# Fitting an antibody to an HxlR-type protein from Mesorhizobium

The surface this antibody covers has two characters. A helical stretch is rich in lysine, arginine and glutamine, while neighboring strands and a loop present leucine, valine and proline. The target is an HTH hxlR-type domain-containing protein from Mesorhizobium, and the binder is an antibody Fv. All structures and outcomes here come from computed assessments of the interface, with nothing measured.

Target sequence: MINSTSDRSEDEDRVVHELFADKWTILVLQAIYRAESALRFNVLKRQLVGITQKTLTQSLRRLERNGLISRRLVDTAPPGVEYSVTDLGRSVRTLLNAIHHWTHDNADQITRAQHLFDQKQPKPSNGAW

Starting design: VH: QVQLKESGPGLVAPSQSLSITCTVSGLSLSTYTMNWVRQPPGKGLEWLGMIWAEGDTDYNSTLKSRLSISKDNSKSQIFLKMNSLQTIDDARYYCVRINVTEDIDMYWGQGTLVTVSA VL: QAVVTQESALTTSPGETVTLTCRSSTGTVEDAISVNWVQEKPDHLFTGLIGAFNRRFPGVPARFSGSLIGDKAALTITGAQTEDEAIYFCALDYFFNWVFGGGTKLTVL

Structure prediction before any mutation:
């Protein structure tokens, strides 16, 4: 059986975009991971200041779809669900640690590149790059 | 006790706009999503769209160009506007609390009948 | 887009167990984020029964249960009662879009 290389590459790109293209999805995963316990939706929303209900729901669905968190029904008043990190979700810490180490090791080179870029043009009016 | 009550015009002329109001009690609109669903006579259910707690909206893609959903949290009201009505839009229109976040409950209004008369 | 298919009609008797099914044209219903079940009784009375594939909503009798059977969602009524005569809809939640099945008319004789 022969797998298509283009199909696998598209799936891998989709995973990258679902997990790393937006600030909130990783922050949600980190919040659940740091709790080391299951968390309710409203607890997460309070911890992630500025997140909307739609954005938090979307991030949770992305994480669940990719197997990084699990969802459990709880018989409380009111009834609800809790989210906890899976073993796969915990392994993302290794990736984030690797990114941190790369950034730390290359900080001077990155700073120099930023400085050279900023010398070639005026500062943007909103301060962002 | 959550209660949802739709109020609409009853009759609408072809090509005109529909406006329906859902009045909600027992539920804070600032913390819950709300949905609109319709049922044409003798047919099944069709989801129209939703409004999120902070006011974001999502719509049925086939109807999106004609739909607008909004709300007034202080009045506990959700609004549906639909433009360019035709007889295919004859239906009973419902507001529905469907919790897409946690799937823990579902509440339906009584519905309001809308007839597009030729 | 997905087409959600249900049996058009089923007949059962009081005390019997009956299972209604719900399938998606695009594949397994697990591709949806959630499946909900809704009951319609005369005079357009809609009541939510099941959410998240198998969670009974508050106040729903224990004889109603949701499950997955292969690539389909299922609503099982264990020990059907005459008041269970109704139309039953499944709804597939795709997060930004909901798709309802055509409904199953359940007759209890």
């Amino acid at each position: 059986m022969i797998n298509s290389t283009s199909d696998r590459s598209e799936d891998e790109d989709r995973v990258v975009h679902e997990l790393f293209a937006d600030k909130w999805t990783i922050l949600v995963l980190q919040a659940i991971y740091r709790a080391e316990s299951a968390l309710r939706f409203n607890v997460l929303k309070r911890q992630l200041v500025g997140i909307t209900q739609k954005t938090l729901t979307q991030s949770l669905r992305r994480l669940e779809r990719n197997g990084l968190i699990s969802r459990r029904l709880v018989d409380t008043a009111p009834p609800g669900v809790e989210y906890s990190v899976t073993d796969l979700g915990r392994s993302v810490r290794t990736l984030l640690n690797a990114i941190h180490h790369w950034t730390h090791d290359n900080a001077d080179q990155i700073t120099r590149a930023q400085h050279l870029f900023d010398q070639k043009q005026p500062k943007p009016s909103n301060g962002a790059w | 006790q959550v209660q949802l009550k739709e109020s609409g015009p009853g009759l609408v002329a072809p090509s005109q706009s529909l406006s329906i109001t859902c009045t909600v009690s027992g539920l804070s609109l600032s913390t819950y999503t709300m949905n609109w669903v319709r049922q044409p006579p003798g047919k099944g259910l069709e989801w129209l769209g939703m409004i999120w707690a902070e006011g974001d909206t999502d719509y049925n893609s086939t109807l999106k160009s004609r739909l607008s959903i909004s709300k007034d949290n202080s009045k506990s009201q959700i609004f549906l506007k639909m433009n360019s009505l035709q007889t295919i839009d004859d239906a009973r229109y419902y507001c529905v609390r469907i919790n897409v976040t946690e799937d823990i409950d579902m509440y339906w209004g009584q519905g309001t009948l809308v007839t597009v008369s030729a | 887009q997905a087409v959600v298919t249900q049996e058009s009609a089923l007949t059962t008797s009081p005390g019997e167990t009956v299972t209604l099914t719900c399938r998606s044209s695009t594949g397994t219903v697990e591709d949806a984020i959630s499946v909900n079940w809704v009951q319609e009784k005369p005079d357009h009375l809609f009541t939510g029964l099941i959410g998240a594939f198998n969670r009974r909503f508050p106040g729903v009798p224990a004889r109603f249960s949701g499950s997955l059977i292969g690539d389909k969602a299922a609503l099982t009524i264990t020990g059907a009662q005459t008041e269970d005569e109704a139309i039953y809809f499944c709804a597939l939640d795709y997060f930004f879009n909901w798709v309802f099945g055509g409904g199953t008319k359940l007759t209890v004789l």

Numbering is sequential along each chain. Binder residues carry VH or VL, and unprefixed residues belong to the target.

In the starting design, our first lead, CDR-H2 meets the helical stretch: VH Glu54 forms a salt bridge with Lys45, VH Asp58 pairs with Lys54, and VH Trp52 lies against Gln53, Lys54 and Thr57. CDR-H3 reaches Phe41, Pro79 and Val81.

## 1. Replacements across four loops

Q: What happens with VH T33R, D56G and V100I plus VL F95Y?

A: Predicted affinity falls sharply, and no reliable pose emerges. In the current lead, VH Thr33 grazes Gln53, VH Asp56 rests on Lys54, and VL Phe95 covers Thr57, Gln58 and Arg61. Adding arginine and removing an acid beside a basic surface may be costly, though no replacement is isolated.

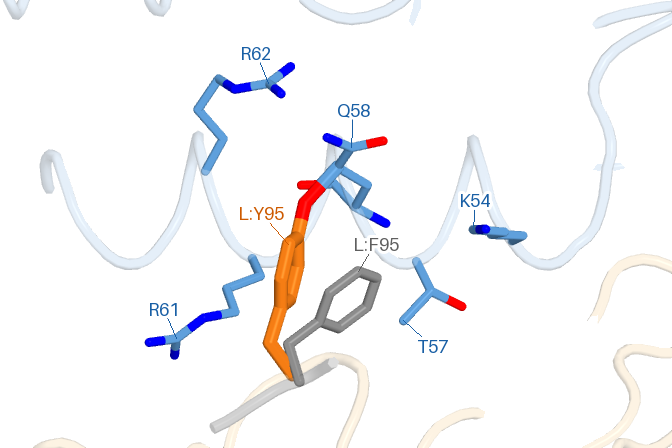
VL F95Y near Thr57, Gln58 and Arg61, with the old side chain gray, the new one orange and target residues blue. Only one of the repeated predictions is pictured each time, with dashes for its possible hydrogen bonds; the text goes by what most predictions agree on, which may be fewer bonds.

## 2. Methionine in CDR-H3

Q: How does VH E102M fare with VL I33Q, R55K and F96Y?

A: Predicted affinity is about level, so the current lead stays. VH Met102 keeps glutamate's Val81 contact and trades Phe41 for Gly80 and a backbone hydrogen bond to Arg71. VL Gln33 and VL Lys55 still meet Arg61 and Leu73, respectively, while VL Tyr96 exchanges Lys54 for Thr57. Gains and losses may cancel.

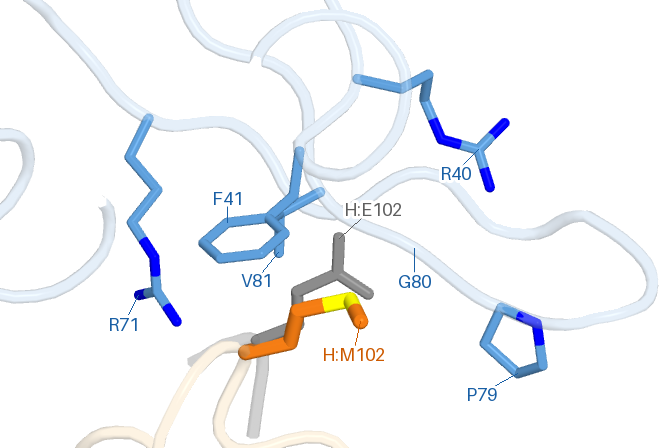
VH E102M beside Phe41, Arg71, Gly80 and Val81.

## 3. A longer acid in CDR-H2

Q: What do VH T31S and D58E with VL A52L change?

A: The computed effect is neutral, and the candidate is set aside. VH Glu58 preserves the Lys54 salt bridge, suggesting that either acid fits. VH Ser31 loses the backbone hydrogen bond to Gln53, while VL Leu52 only skims Arg71 and Val81.

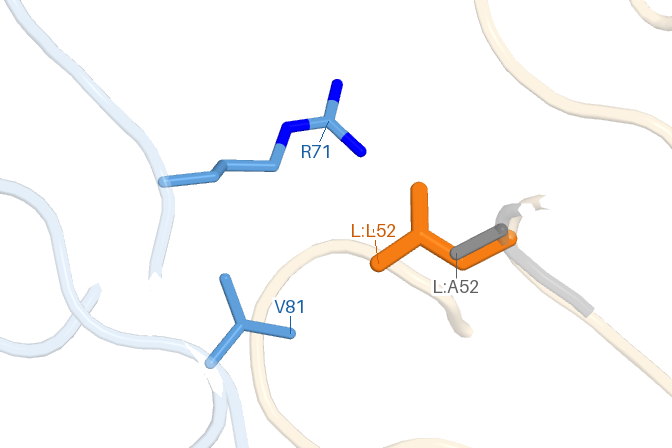
VL A52L with Arg71 and Val81.

## 4. More hydrophobic side chains

Q: What follows from VH T31Y and E102V with VL R55W and P58I?

A: Predicted affinity hardly moves, and the current lead remains. VH Val102 contacts Phe41 and Val81 as glutamate does, VL Trp55 keeps Leu73, and VL Ile58 newly reaches Pro79. VH Tyr31 retains the hydrogen bond to Gln53, which uses its backbone. The extra nonpolar surface brings no evident net benefit.

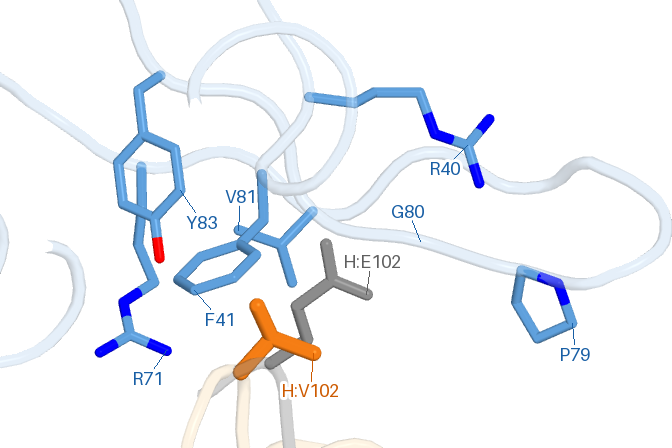
VH E102V among Phe41, Arg71 and Val81.

## 5. One extra methylene

Q: Does VH D103E matter alone?

A: It leaves predicted affinity essentially unchanged and is not adopted here. Aspartate has no steady partner at this CDR-H3 position, whereas the longer glutamate reaches Pro78. A new contact need not improve a design.

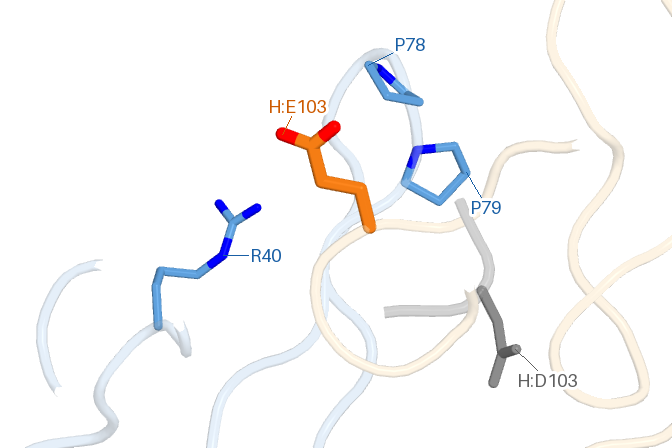
VH D103E near Arg40, Pro78 and Pro79, with the old binder laid onto the new pose.

## 6. Three neighbors in CDR-H2

Q: What is the effect of VH D56Q, T57I and D58H?

A: The set is computed to be strongly unfavorable, with no dependable binding geometry. All three original residues lie near Lys54, and VH Asp58 supplies the salt bridge. Removing both negative charges plausibly leaves that lysine without a suitable partner.

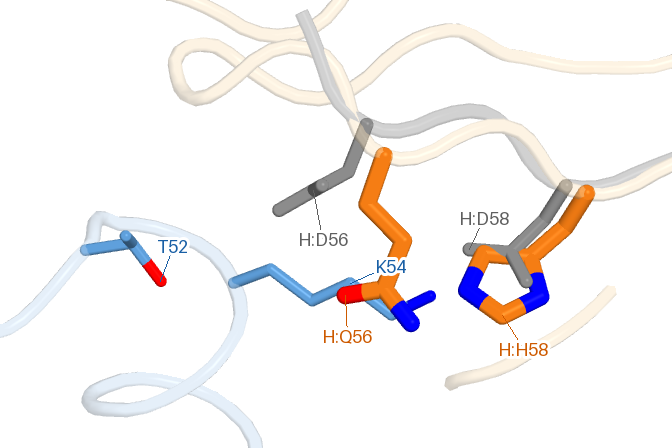
VH D56Q and D58H near Thr52 and Lys54, overlaid on the earlier design's pose.

## 7. The second loop of each chain

Q: How do VH W52F, E54L and D58S perform with VL N54G?

A: Predicted affinity decreases steeply, and the binder's placement becomes uncertain. Leucine and serine cannot reproduce the salt bridges to Lys45 and Lys54, and phenylalanine offers less surface than tryptophan. Lost charge pairing is again a likely cause, although the replacements cannot be separated.

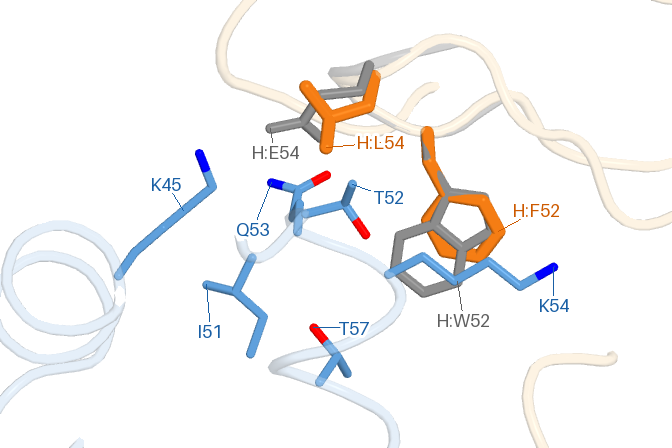
VH W52F and E54L near Lys45, Gln53 and Lys54, shown on the earlier design's pose.

## 8. A tyrosine and two glycines

Q: What comes of VH W52Y and D103E with VL R55G and F95G?

A: Predicted affinity rises, and this candidate becomes the current lead. VH Tyr52 keeps Gln53 and Lys54 but releases Thr57, and VH Glu103 meets Pro78. VL Gly55 retains only a faint touch on Leu73, while VL Gly95 gives up phenylalanine's helix contacts.

Elsewhere, VH Thr33 gains a hydrogen bond to Gln53, and VH Glu102 bonds with Arg40 and Asn42. Trimming bulk may let the loops settle better. Those bonds also appear in candidate 3 without benefit, however, so they cannot be the whole explanation.

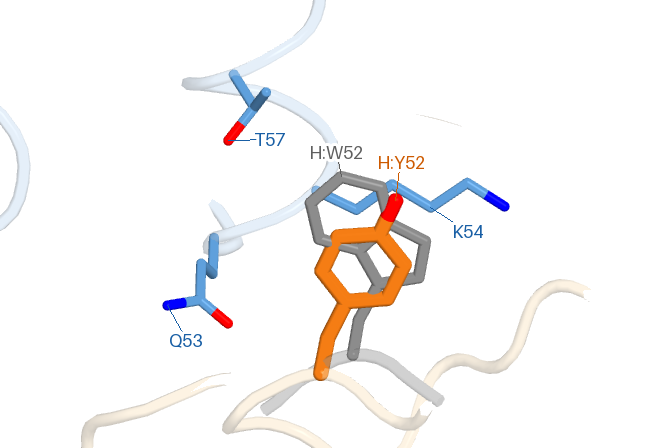
VH W52Y against Gln53, Lys54 and Thr57.

## 9. An aromatic ring at VH 58

Q: Where do VH D58Y and D105E with VL G95A take the design?

A: They are predicted to destabilize the complex and are dropped. The binder adopts a different pose, with VH Tyr58 hydrogen bonding to Asn97 and the VL Ala95 backbone to Arg34. VH Glu105 has no steady partner. The lost salt bridge from VH Asp58 to Lys54 may be what helps hold the current lead's orientation.

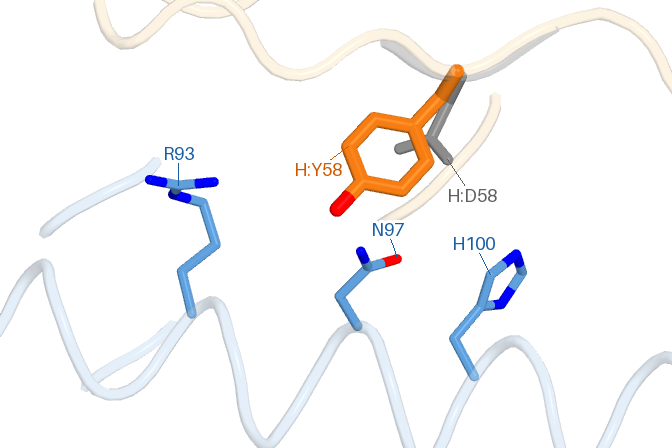
VH D58Y near Arg93, Asn97 and His100, with the old binder laid onto the new pose.

## 10. The first loop of each chain

Q: What results from VH Y32S with VL D31T and S34G?

A: The combination is computed to be favorable, and all three carry forward. VH Ser32 brushes Gln53 just as tyrosine does. VL Thr31 loses aspartate's backbone hydrogen bond to Arg61 and lightly touches Arg65, while VL Gly34 makes no lasting contact. These contacts do not explain the gain, which might reflect loop shape.

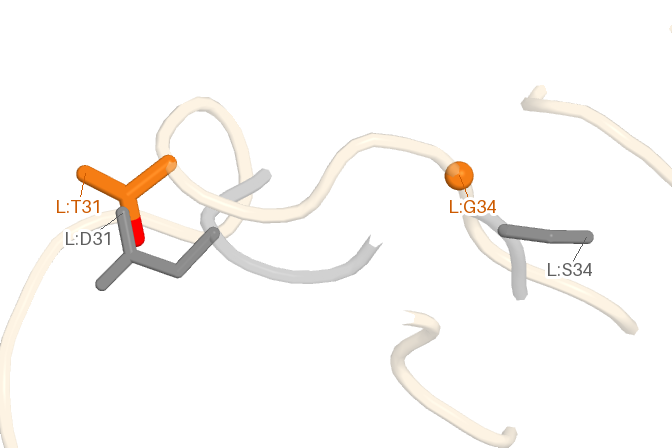
VL D31T and S34G, with no target residue close enough to draw.

## 11. Three aromatics in VH

Q: How does the interface respond to VH D56Y, V100W and T101F?

A: Predicted affinity falls far below the current lead's, without a trustworthy pose. In the lead, VH Thr101 nestles against Phe41, its backbone bonds to Tyr83, and the VH Val100 backbone bonds to Arg71. Large rings may crowd this close approach, and another acid near Lys54 disappears.

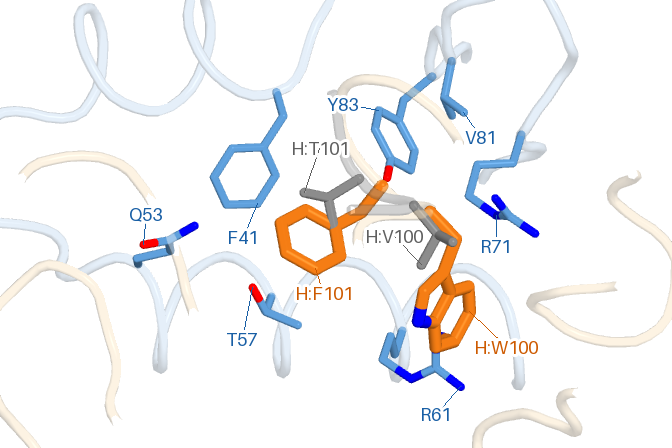
VH T101F and V100W with Phe41, Arg71, Val81 and Tyr83.

## 12. Around the target's prolines

Q: What about VH E103Y with VL N54G, P58V and Y94L?

A: This candidate is predicted to destabilize the complex severely, and its docking is unresolved. In the current lead, VH Glu103 and VL Pro58 both lean on Pro78, and the VL Tyr94 backbone bonds to Arg61. Either region could be disturbed.

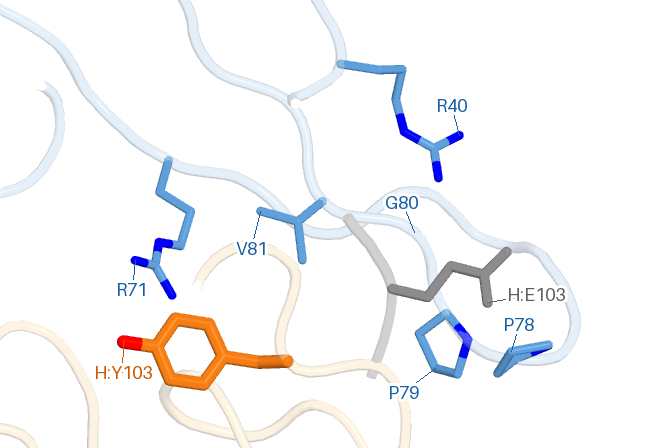
VH E103Y near Arg40, Pro78 and Pro79, placed on the earlier design's pose.

## 13. Phenylalanine at VH 102

Q: What does VH E102F do alongside VH S32T, VL I33V and VL A52S?

A: Predicted affinity decreases greatly, leaving no convincing pose. By now VH Glu102 forms a salt bridge with Arg40 and hydrogen bonds to the backbone of Phe41 and Asn42. A phenyl ring can do neither, making it a likely but unproven culprit. The earlier tolerance of methionine and valine may reflect a lead that lacks this network.

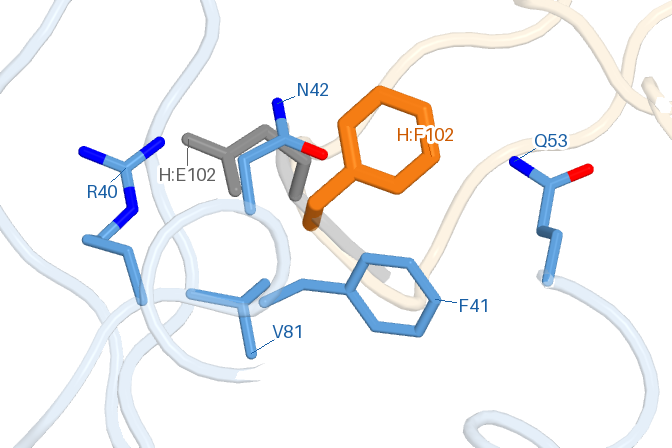
VH E102F beside Arg40, Phe41, Asn42 and Val81.

## 14. Threonine in CDR-L1

Q: Does VL E30T make a difference?

A: Predicted affinity increases, giving a new current lead. Neither side chain steadily contacts the target, but the neighbors shift: VL Thr31 hydrogen bonds to Glu64 and VL Ala32 settles against Glu64 and Arg65, while VL Ile33 stops resting on Arg61. Removing a negative charge may ease the loop's approach to Glu64.

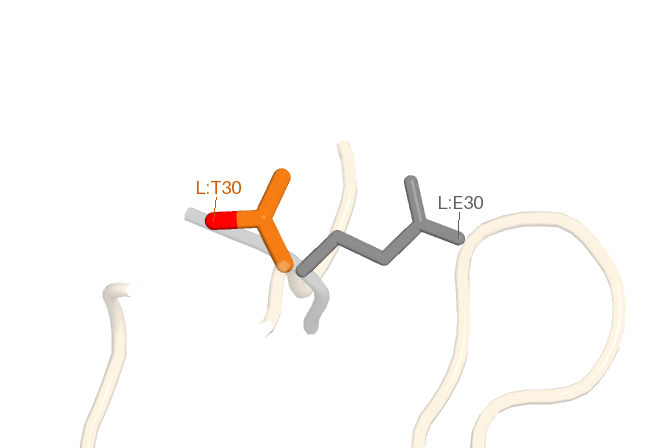
VL E30T, with no target residue within drawing distance.

## 15. Serine at VH 102

Q: How does VH E102S fare by itself?

A: It is computed to be unfavorable, so glutamate stays. Serine keeps the backbone-mediated bonds to Arg40 and Val81 but loses the salt bridge and the bonds to the Phe41 and Asn42 backbone. The VL Thr31 bond to Glu64 also goes. This isolated replacement suggests that glutamate's reach and charge matter in this lead.

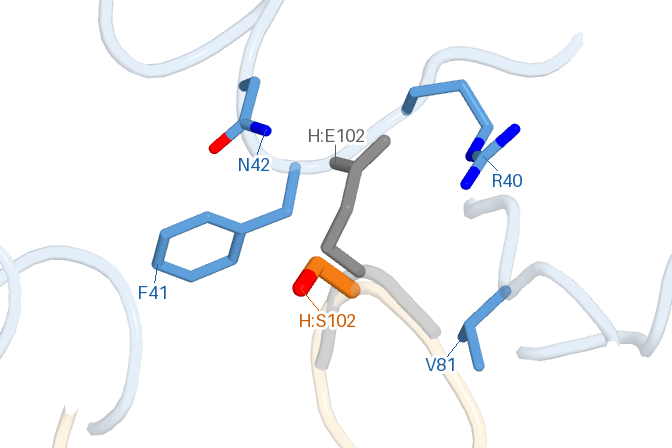
VH E102S with Arg40, Phe41, Asn42 and Val81.

## 16. Threonine at VH 105

Q: What does VH D105T contribute?

A: Predicted affinity holds roughly steady, and the current lead is kept. Threonine touches Pro78 where aspartate has no stable contact. As in candidate 5, reaching this proline appears to add little.

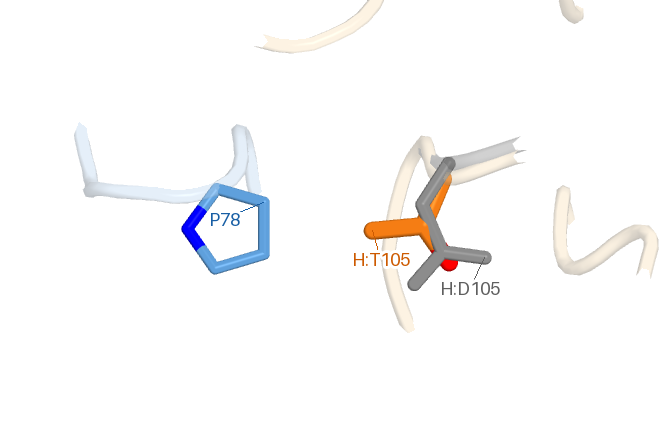
VH D105T next to Pro78.

## The resulting design

Candidate 14 is the overall best, carrying VH Y32S, W52Y and D103E with VL E30T, D31T, S34G, R55G and F95G. It is computed to be far more favorable than the start, although confidence in its predicted interface is only moderate.

Final sequence: VH: QVQLKESGPGLVAPSQSLSITCTVSGLSLSTSTMNWVRQPPGKGLEWLGMIYAEGDTDYNSTLKSRLSISKDNSKSQIFLKMNSLQTIDDARYYCVRINVTEEIDMYWGQGTLVTVSA VL: QAVVTQESALTTSPGETVTLTCRSSTGTVTTAIGVNWVQEKPDHLFTGLIGAFNGRFPGVPARFSGSLIGDKAALTITGAQTEDEAIYFCALDYGFNWVFGGGTKLTVL

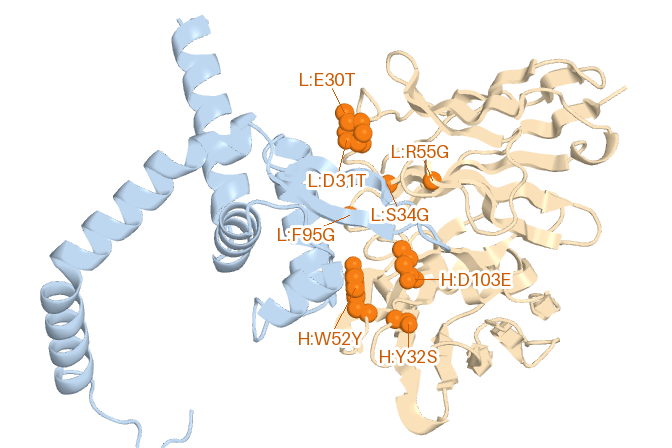
The whole final complex, with the target pale blue, the binder pale orange and side chains that differ from the start as orange spheres.

## What this target wants from a binder

The predictions favor acids placed against particular basic residues: VH Glu54 at Lys45, VH Asp58 at Lys54 and VH Glu102 at Arg40. Only the last is tested alone, and glutamate also appears acceptable at VH 58. VL Asp93 pairs with Arg61 in the final model but is never varied.

Around these charges, the modelled interface uses an aromatic at VH 52 against Gln53 and Lys54, compact VH Thr101 against Phe41, and hydrophobic VH Ile104 across Leu73, Pro79 and Val81. Near Glu64, small uncharged CDR-L1 residues appear preferable, and bulky side chains seem dispensable at VL 55 and VL 95.

The predictions discourage combinations that strip acids from CDR-H2 or put large aromatic rings at VH 100 to 103. They also give little reason to add nonpolar contacts at the target's prolines for their own sake.